Target, a DUF59 domain-containing protein from an Armatimonadota bacterium (possibly one domain of it): MRQPWHRAADQPAADTPPASAPVVVAPPDEDAIREALRECYDPEIPINIIDLGLVYHIEVSPEGQVRLEMTLTAVGCPEADRLVAEVQERVEQVPGVTACTVALVWNPPWNPEMMSDEGRVMLRILGFG

Starting design, a 63-residue minibinder: GNFSYMSKEEKEYALKELYKMSYRAKKRLARTKDPRRKERIKAQLEQIDDLIKELEKELEALQ

Backbone model:
Amino acid sequence: MRQPWHRAADQPAADTPPASAPVVVAPPDEDAIREALRECYDPEIPINIIDLGLVYHIEVSPEGQVRLEMTLTAVGCPEADRLVAEVQERVEQVPGVTACTVALVWNPPWNPEMMSDEGRVMLRILGFG
Amino acid sequence: GNFSYMSKEEKEYALKELYKMSYRAKKRLARTKDPRRKERIKAQLEQIDDLIKELEKELEALQ
Repeated sequence: MRQPWHRAADQPAADTPPASAPVVVAPPDEDAIREALRECYDPEIPINIIDLGLVYHIEVSPEGQVRLEMTLTAVGCPEADRLVAEVQERVEQVPGVTACTVALVWNPPWNPEMMSDEGRVMLRILGFG
Repeated sequence: GNFSYMSKEEKEYALKELYKMSYRAKKRLARTKDPRRKERIKAQLEQIDDLIKELEKELEALQ
């Protein structure tokens, strides 16, 4: 996008952006990140990772860098790397996100008490008890 | 119905999630080559479809 609205006499320096490229950013809303994550599903329990309570922490920097801590319902899941990659990709598509780092953490261990009320509804319907 | 303990809002939420589950299961089925895994995914889709049909019926009956 071309920058200046005002005319510089004889010097079209329109191709030089300011050093602090202000076109970038409001930092992303954590709620928008959580909504994107509702499209990510655990491979063993087919409930989204937000309703399962697998996302332990979301940090968002003013520059739009996101650090996300999450766990899995089971250790050694062969789908773990694919889920982490999907999480990273979806978060990076949220407006204002410039990068996402996903850390798998194992403490505290996940347990069913971490599920949202909505996740419990789904768990009951699916017959997992 | 089978879900009479659920509020209308809970039924609507569950139906939206089941539609997403169906879509994702169909995508998994298309990329899965192992015959045993394919059969498990097909069984999951049948279960999901049955749940969808029952919830749609119950929501329609509330109209």

The binder has an N-terminal loop and two helices. Its loop lies against target V121, R124 and I125. Its first helix runs past target M122 and L126 and across a more polar area that includes E39, Y41, N48, D51 and E86. No binding has been measured, and all structures and outcomes here come from a predictive model. Each trial makes one change to the working design, the best version up to that point.

## Trial 1: position 31

The first change is R to W at position 31, in helix 1, where the arginine has no consistent contact with the target. Computed binding stays about the same, and the starting design is kept. The tryptophan finds no lasting partner either, so its large ring apparently adds nothing here.

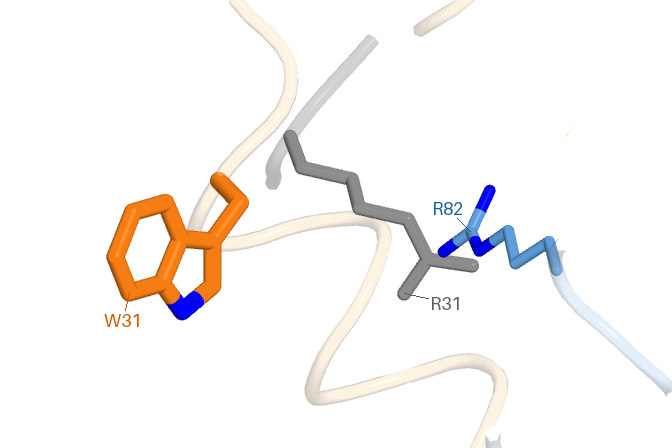
R to W at position 31 near target R82, with the old side chain gray, the new one orange and target residues blue. The close-ups each come from a single predicted structure, whose polar contacts are dashed; the text counts only contacts that most of the models share.

## Trial 2: position 17

E to Y at position 17 replaces a helix 1 glutamate that hydrogen-bonds to target Y41 and N48, rests against M122 and sits near the similarly charged D51. The modelled interface deteriorates, and the change is dropped.

The tyrosine touches target Y41, I47 and M122 and hydrogen-bonds to N48 and D51, but the binder shifts. Binder Q47 and L51 settle against target L126, while binder Y13 loses its hydrogen bond to D51 and binder E10 leaves V121. The ring probably cannot fit without disturbing its neighbours, and the glutamate's bond to Y41 is gone too.

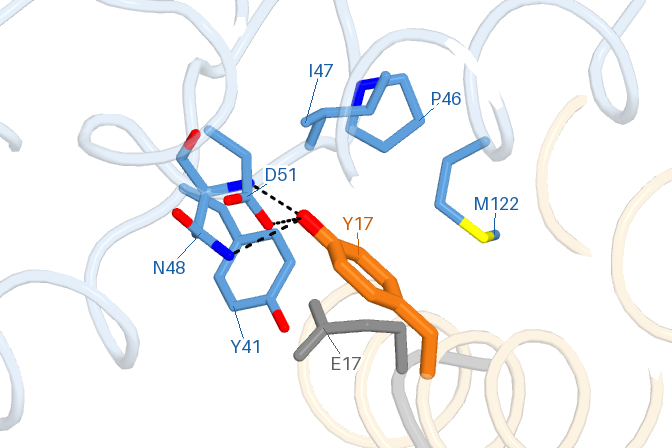
E to Y at position 17, with target Y41, P46, I47, N48, D51 and M122.

## Trial 3: position 14

In helix 1, A to L at position 14 enlarges a residue that only grazes target M122 and I125. Predicted affinity decreases, so the alanine stays. The model cannot place this variant with confidence, leaving no reliable contacts to read. The gap between the helix and the target may be too narrow for leucine.

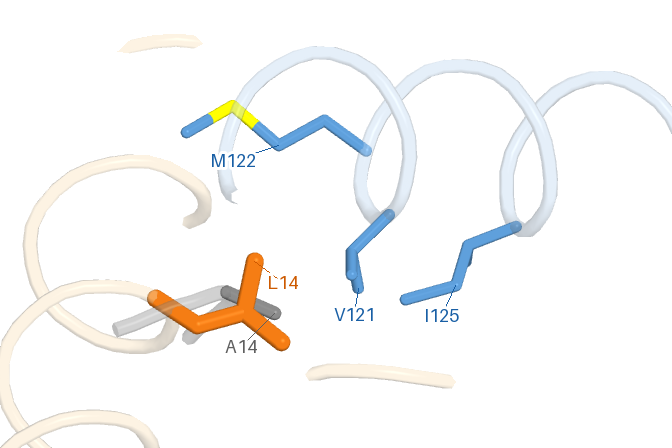
A to L at position 14, with target V121, M122 and I125.

## Trial 4: position 51

L to I at position 51 alters a helix 2 residue in light contact with target I125 and L126. The variant is expected to bind about as well as the working design and is not adopted. Isoleucine rests against I125, and its similar size and hydrophobicity likely make the exchange an even one.

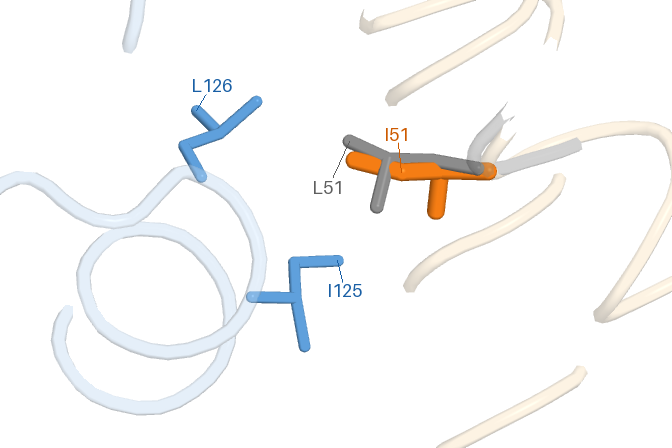
L to I at position 51, with target I125 and L126.

## Trial 5: position 47

Binder Q47, in helix 2, just brushes target L126, and Q to N at position 47 shortens it by one carbon. Predicted affinity is essentially unchanged, and the glutamine remains. Asparagine brushes L126 in the same way. Elsewhere, binder M21 picks up target I47 and M122, and binder R31 reaches target R82, with no evident net benefit.

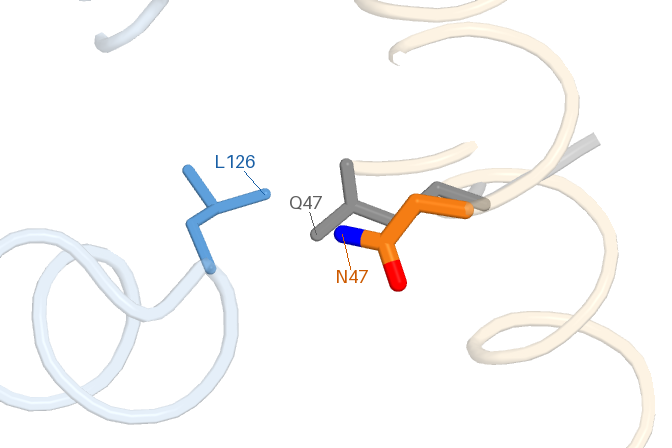
Q to N at position 47, with target L126.

## Trial 6: position 13

Y to E at position 13 replaces a helix 1 tyrosine that hydrogen-bonds to target D51 and lies against E118 and M122. Computed binding goes down sharply, and the tyrosine is retained.

The variant has no dependable placement on the target. Glutamate lacks both the ring and the hydroxyl donor, and it would bring a negative charge toward the acidic D51 and E118. Lost packing and repulsion could both contribute.

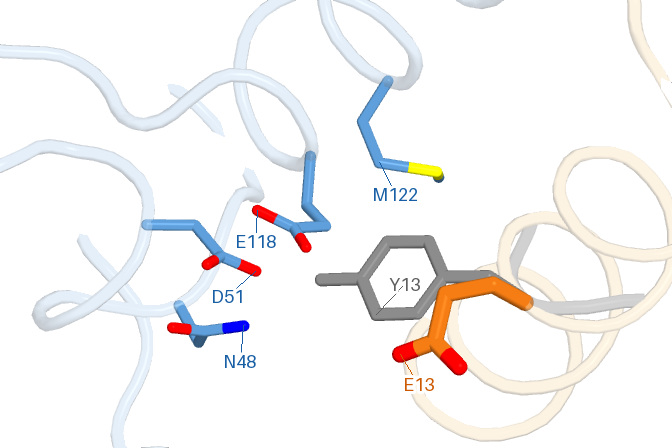
Y to E at position 13, overlaid on the earlier design's pose, with target N48, D51, E118 and M122.

## Trial 7: position 51

L to F at position 51 puts an aromatic ring where leucine lightly touches target I125 and L126. The result is expected to be a weaker binder and is set aside. Phenylalanine contacts I125, as isoleucine does, so the contacts alone do not explain the difference. The space may suit a medium aliphatic side chain better than a bulky, rigid ring.

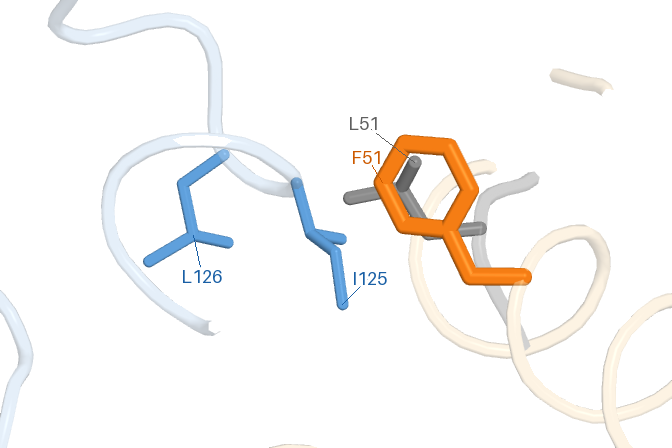
L to F at position 51, with target I125 and L126.

## Trial 8: position 6

In the N-terminal loop, M to L at position 6 changes a residue lying against target V121 and I125. The modelled interface improves, and L6 enters the working design.

Leucine touches the same residues. Being branched and less flexible than methionine, it may fit this hydrophobic patch more snugly or give up less freedom on binding.

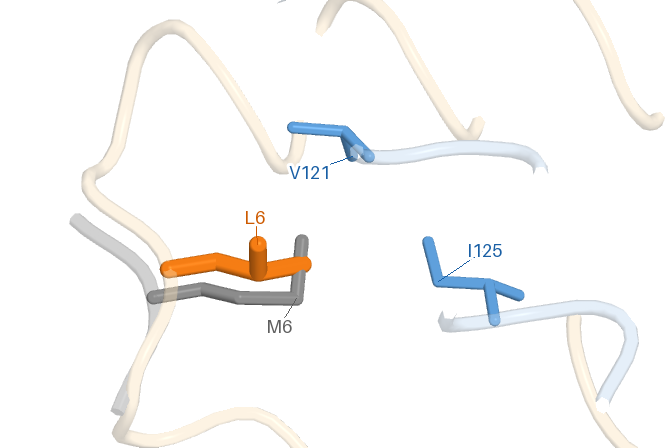
M to L at position 6, with target V121 and I125.

## Trial 9: position 5

Next door, Y to Q at position 5 removes a ring that rests on target R124. Predicted affinity decreases, and Y5 is kept. Glutamine makes no sustained contact with the target. An aromatic face pairs well with arginine's long chain and flat charged group, and losing that pairing probably loosens the loop's hold.

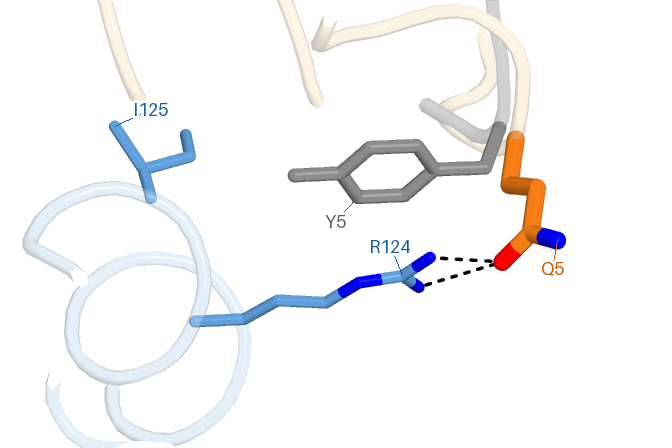
Y to Q at position 5, with target R124 and I125.

## Trial 10: position 17

E to F at position 17 again replaces the glutamate that hydrogen-bonds to target Y41 and N48 and touches M122. This variant is expected to be a much weaker binder and is discarded.

The model is unsure where it would sit. Phenylalanine brings nearly the bulk of tyrosine with no side-chain hydrogen bonding, which could explain why its predicted loss is the larger one. Both results suggest that this spot needs a polar side chain and accommodates rings poorly.

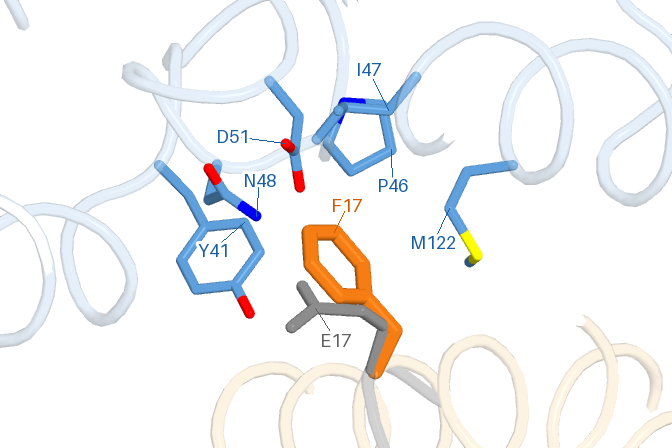
E to F at position 17, overlaid on the earlier design's pose, with target Y41, P46, I47, N48, D51 and M122.

## Trial 11: position 10

E to I at position 10 makes a hydrophobic residue of a helix 1 glutamate that touches target V121. Computed binding goes down, so the glutamate stays. Isoleucine also touches V121, and the contacts offer no explanation. One possibility is that a β-branched side chain sits less comfortably near the start of the helix.

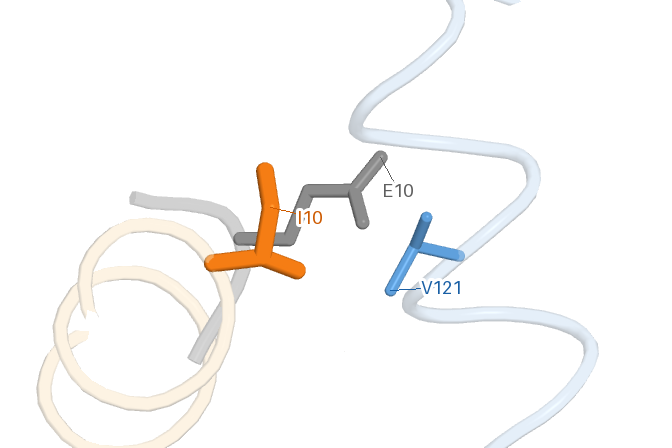
E to I at position 10, with target V121.

## Trial 12: position 24

R to E at position 24 reverses a charge in helix 1. The arginine lies against target Y41 and forms a salt bridge with E86, but is also near the positive R90. Predicted affinity increases, and E24 joins L6 in the working design.

The glutamate keeps the Y41 contact but now has a negative neighbour in E86. Elsewhere, binder A14 meets target M122, binder K20 meets Y41, and binder E17 sits close to the acidic D51. Relief of repulsion from R90 or the added packing may outweigh the lost salt bridge, though the contacts do not settle the matter.

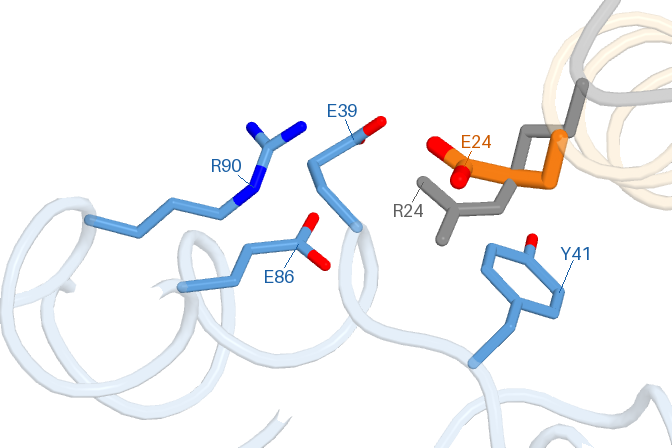
R to E at position 24, with target E39, Y41, E86 and R90.

## Trial 13: position 21

M to A at position 21 trims a helix 1 side chain that now touches target Y41, P46 and L126. Computed binding goes up, and A21 is carried forward.

Alanine still meets Y41 and P46 but does not reach L126. Binder Q44 and I48, in helix 2, come into contact with target P46, while binder A14 loses its packing with M122 and binder K20 its packing with E39. The smaller residue plausibly lets helix 2 close in around the proline.

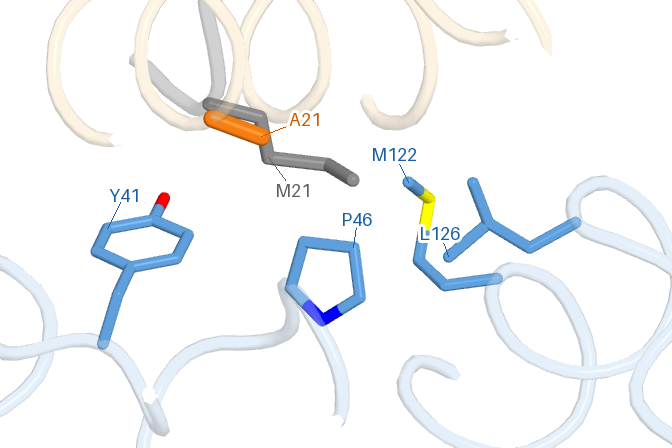
M to A at position 21, with target Y41, P46, M122 and L126.

## Trial 14: position 57

K to A at position 57 shortens a helix 2 lysine that has no regular contact with the target. The modelled interface is about as good as before, and the change is not taken up. Alanine makes no contact either, as expected for a position away from the binding face.

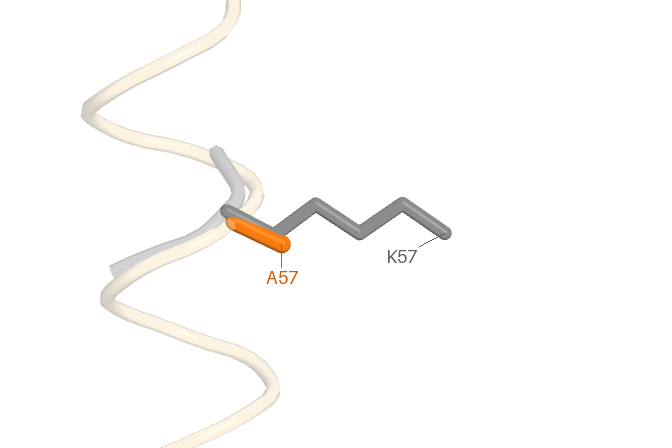
K to A at position 57, with no target residue near enough to be drawn.

## Trial 15: position 20

K to Q at position 20 neutralises a helix 1 lysine that forms a salt bridge with target E39 and leans on Y41. Predicted affinity decreases, and the lysine is retained.

Glutamine keeps the Y41 contact but loses the salt bridge. Binder Y13 gains contact with target M122, while binder I48 comes away from P46. The missing charge pair is the likeliest cause.

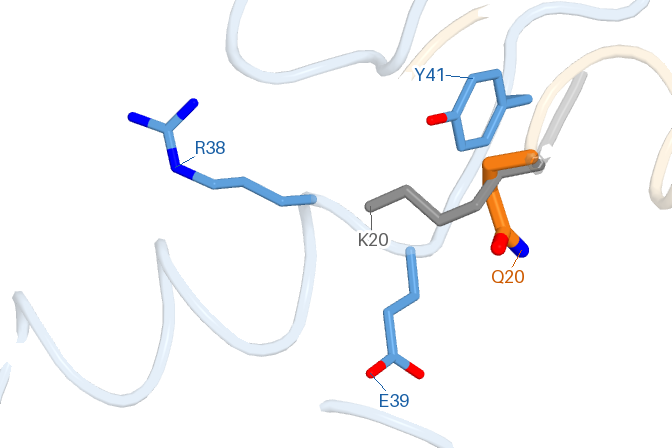
K to Q at position 20, with target R38, E39 and Y41.

## Trial 16: position 37

R to S at position 37 shortens a helix 2 arginine that touches target P78. Computed binding hardly moves, and the working design stands. Serine makes no lasting contact, which suggests that the one with P78 contributes little.

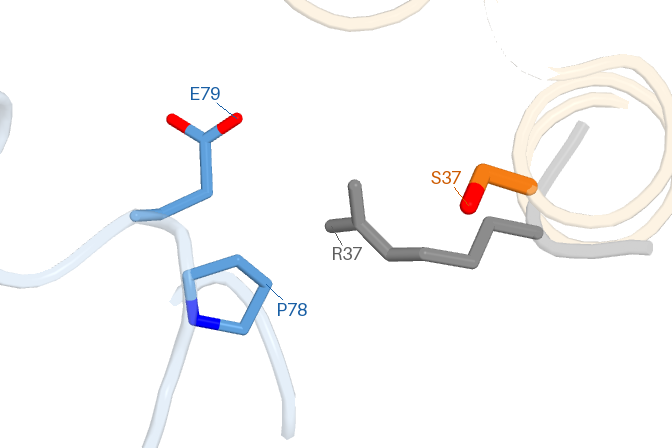
R to S at position 37, with target P78 and E79.

## The final design

The best design overall combines M to L at position 6, R to E at position 24 and M to A at position 21. It is expected to be a much stronger binder than the start, and its interface is predicted with confidence.

Final sequence: GNFSYLSKEEKEYALKELYKASYEAKKRLARTKDPRRKERIKAQLEQIDDLIKELEKELEALQ

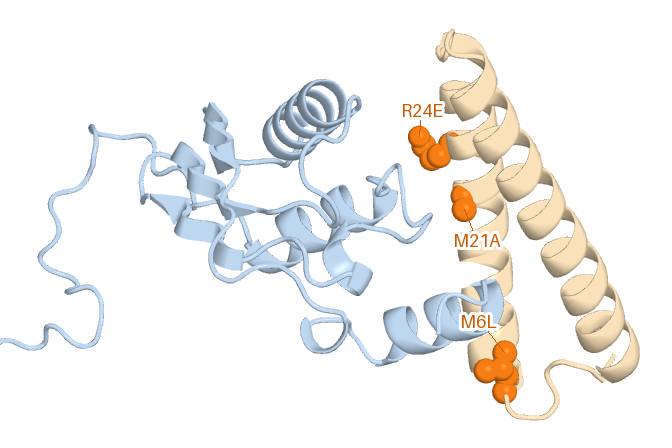
The final complex, with the target pale blue, the binder pale orange and the side chains that differ from the start as orange spheres.

## What this target wants

Along the target helix from V121 to L126, the predictions favor well-fitted hydrophobic side chains. Binder position 6 prefers leucine to methionine, position 5 tyrosine against target R124, and position 51 leucine or isoleucine. Binder F3 and L18 also cover this surface but are untested.

In the polar area, the predictions favor keeping binder Y13 bonded to target D51, binder E17 bonded to target Y41 and N48, and binder K20 paired with target E39. They prefer glutamate to arginine at position 24, despite the lost salt bridge. Alanine is favored at position 14, and at position 21, where it appears to leave room for helix 2 to meet target P46.

The changes tried at positions 31, 37, 47 and 57 make little predicted difference, although binder R31 pairs with target E79 in the final model. The predictions argue most strongly against glutamate at 13 and phenylalanine at 17. They also disfavor tyrosine at 17, extra bulk at 14 or 51, isoleucine at 10, and glutamine at 5 or 20.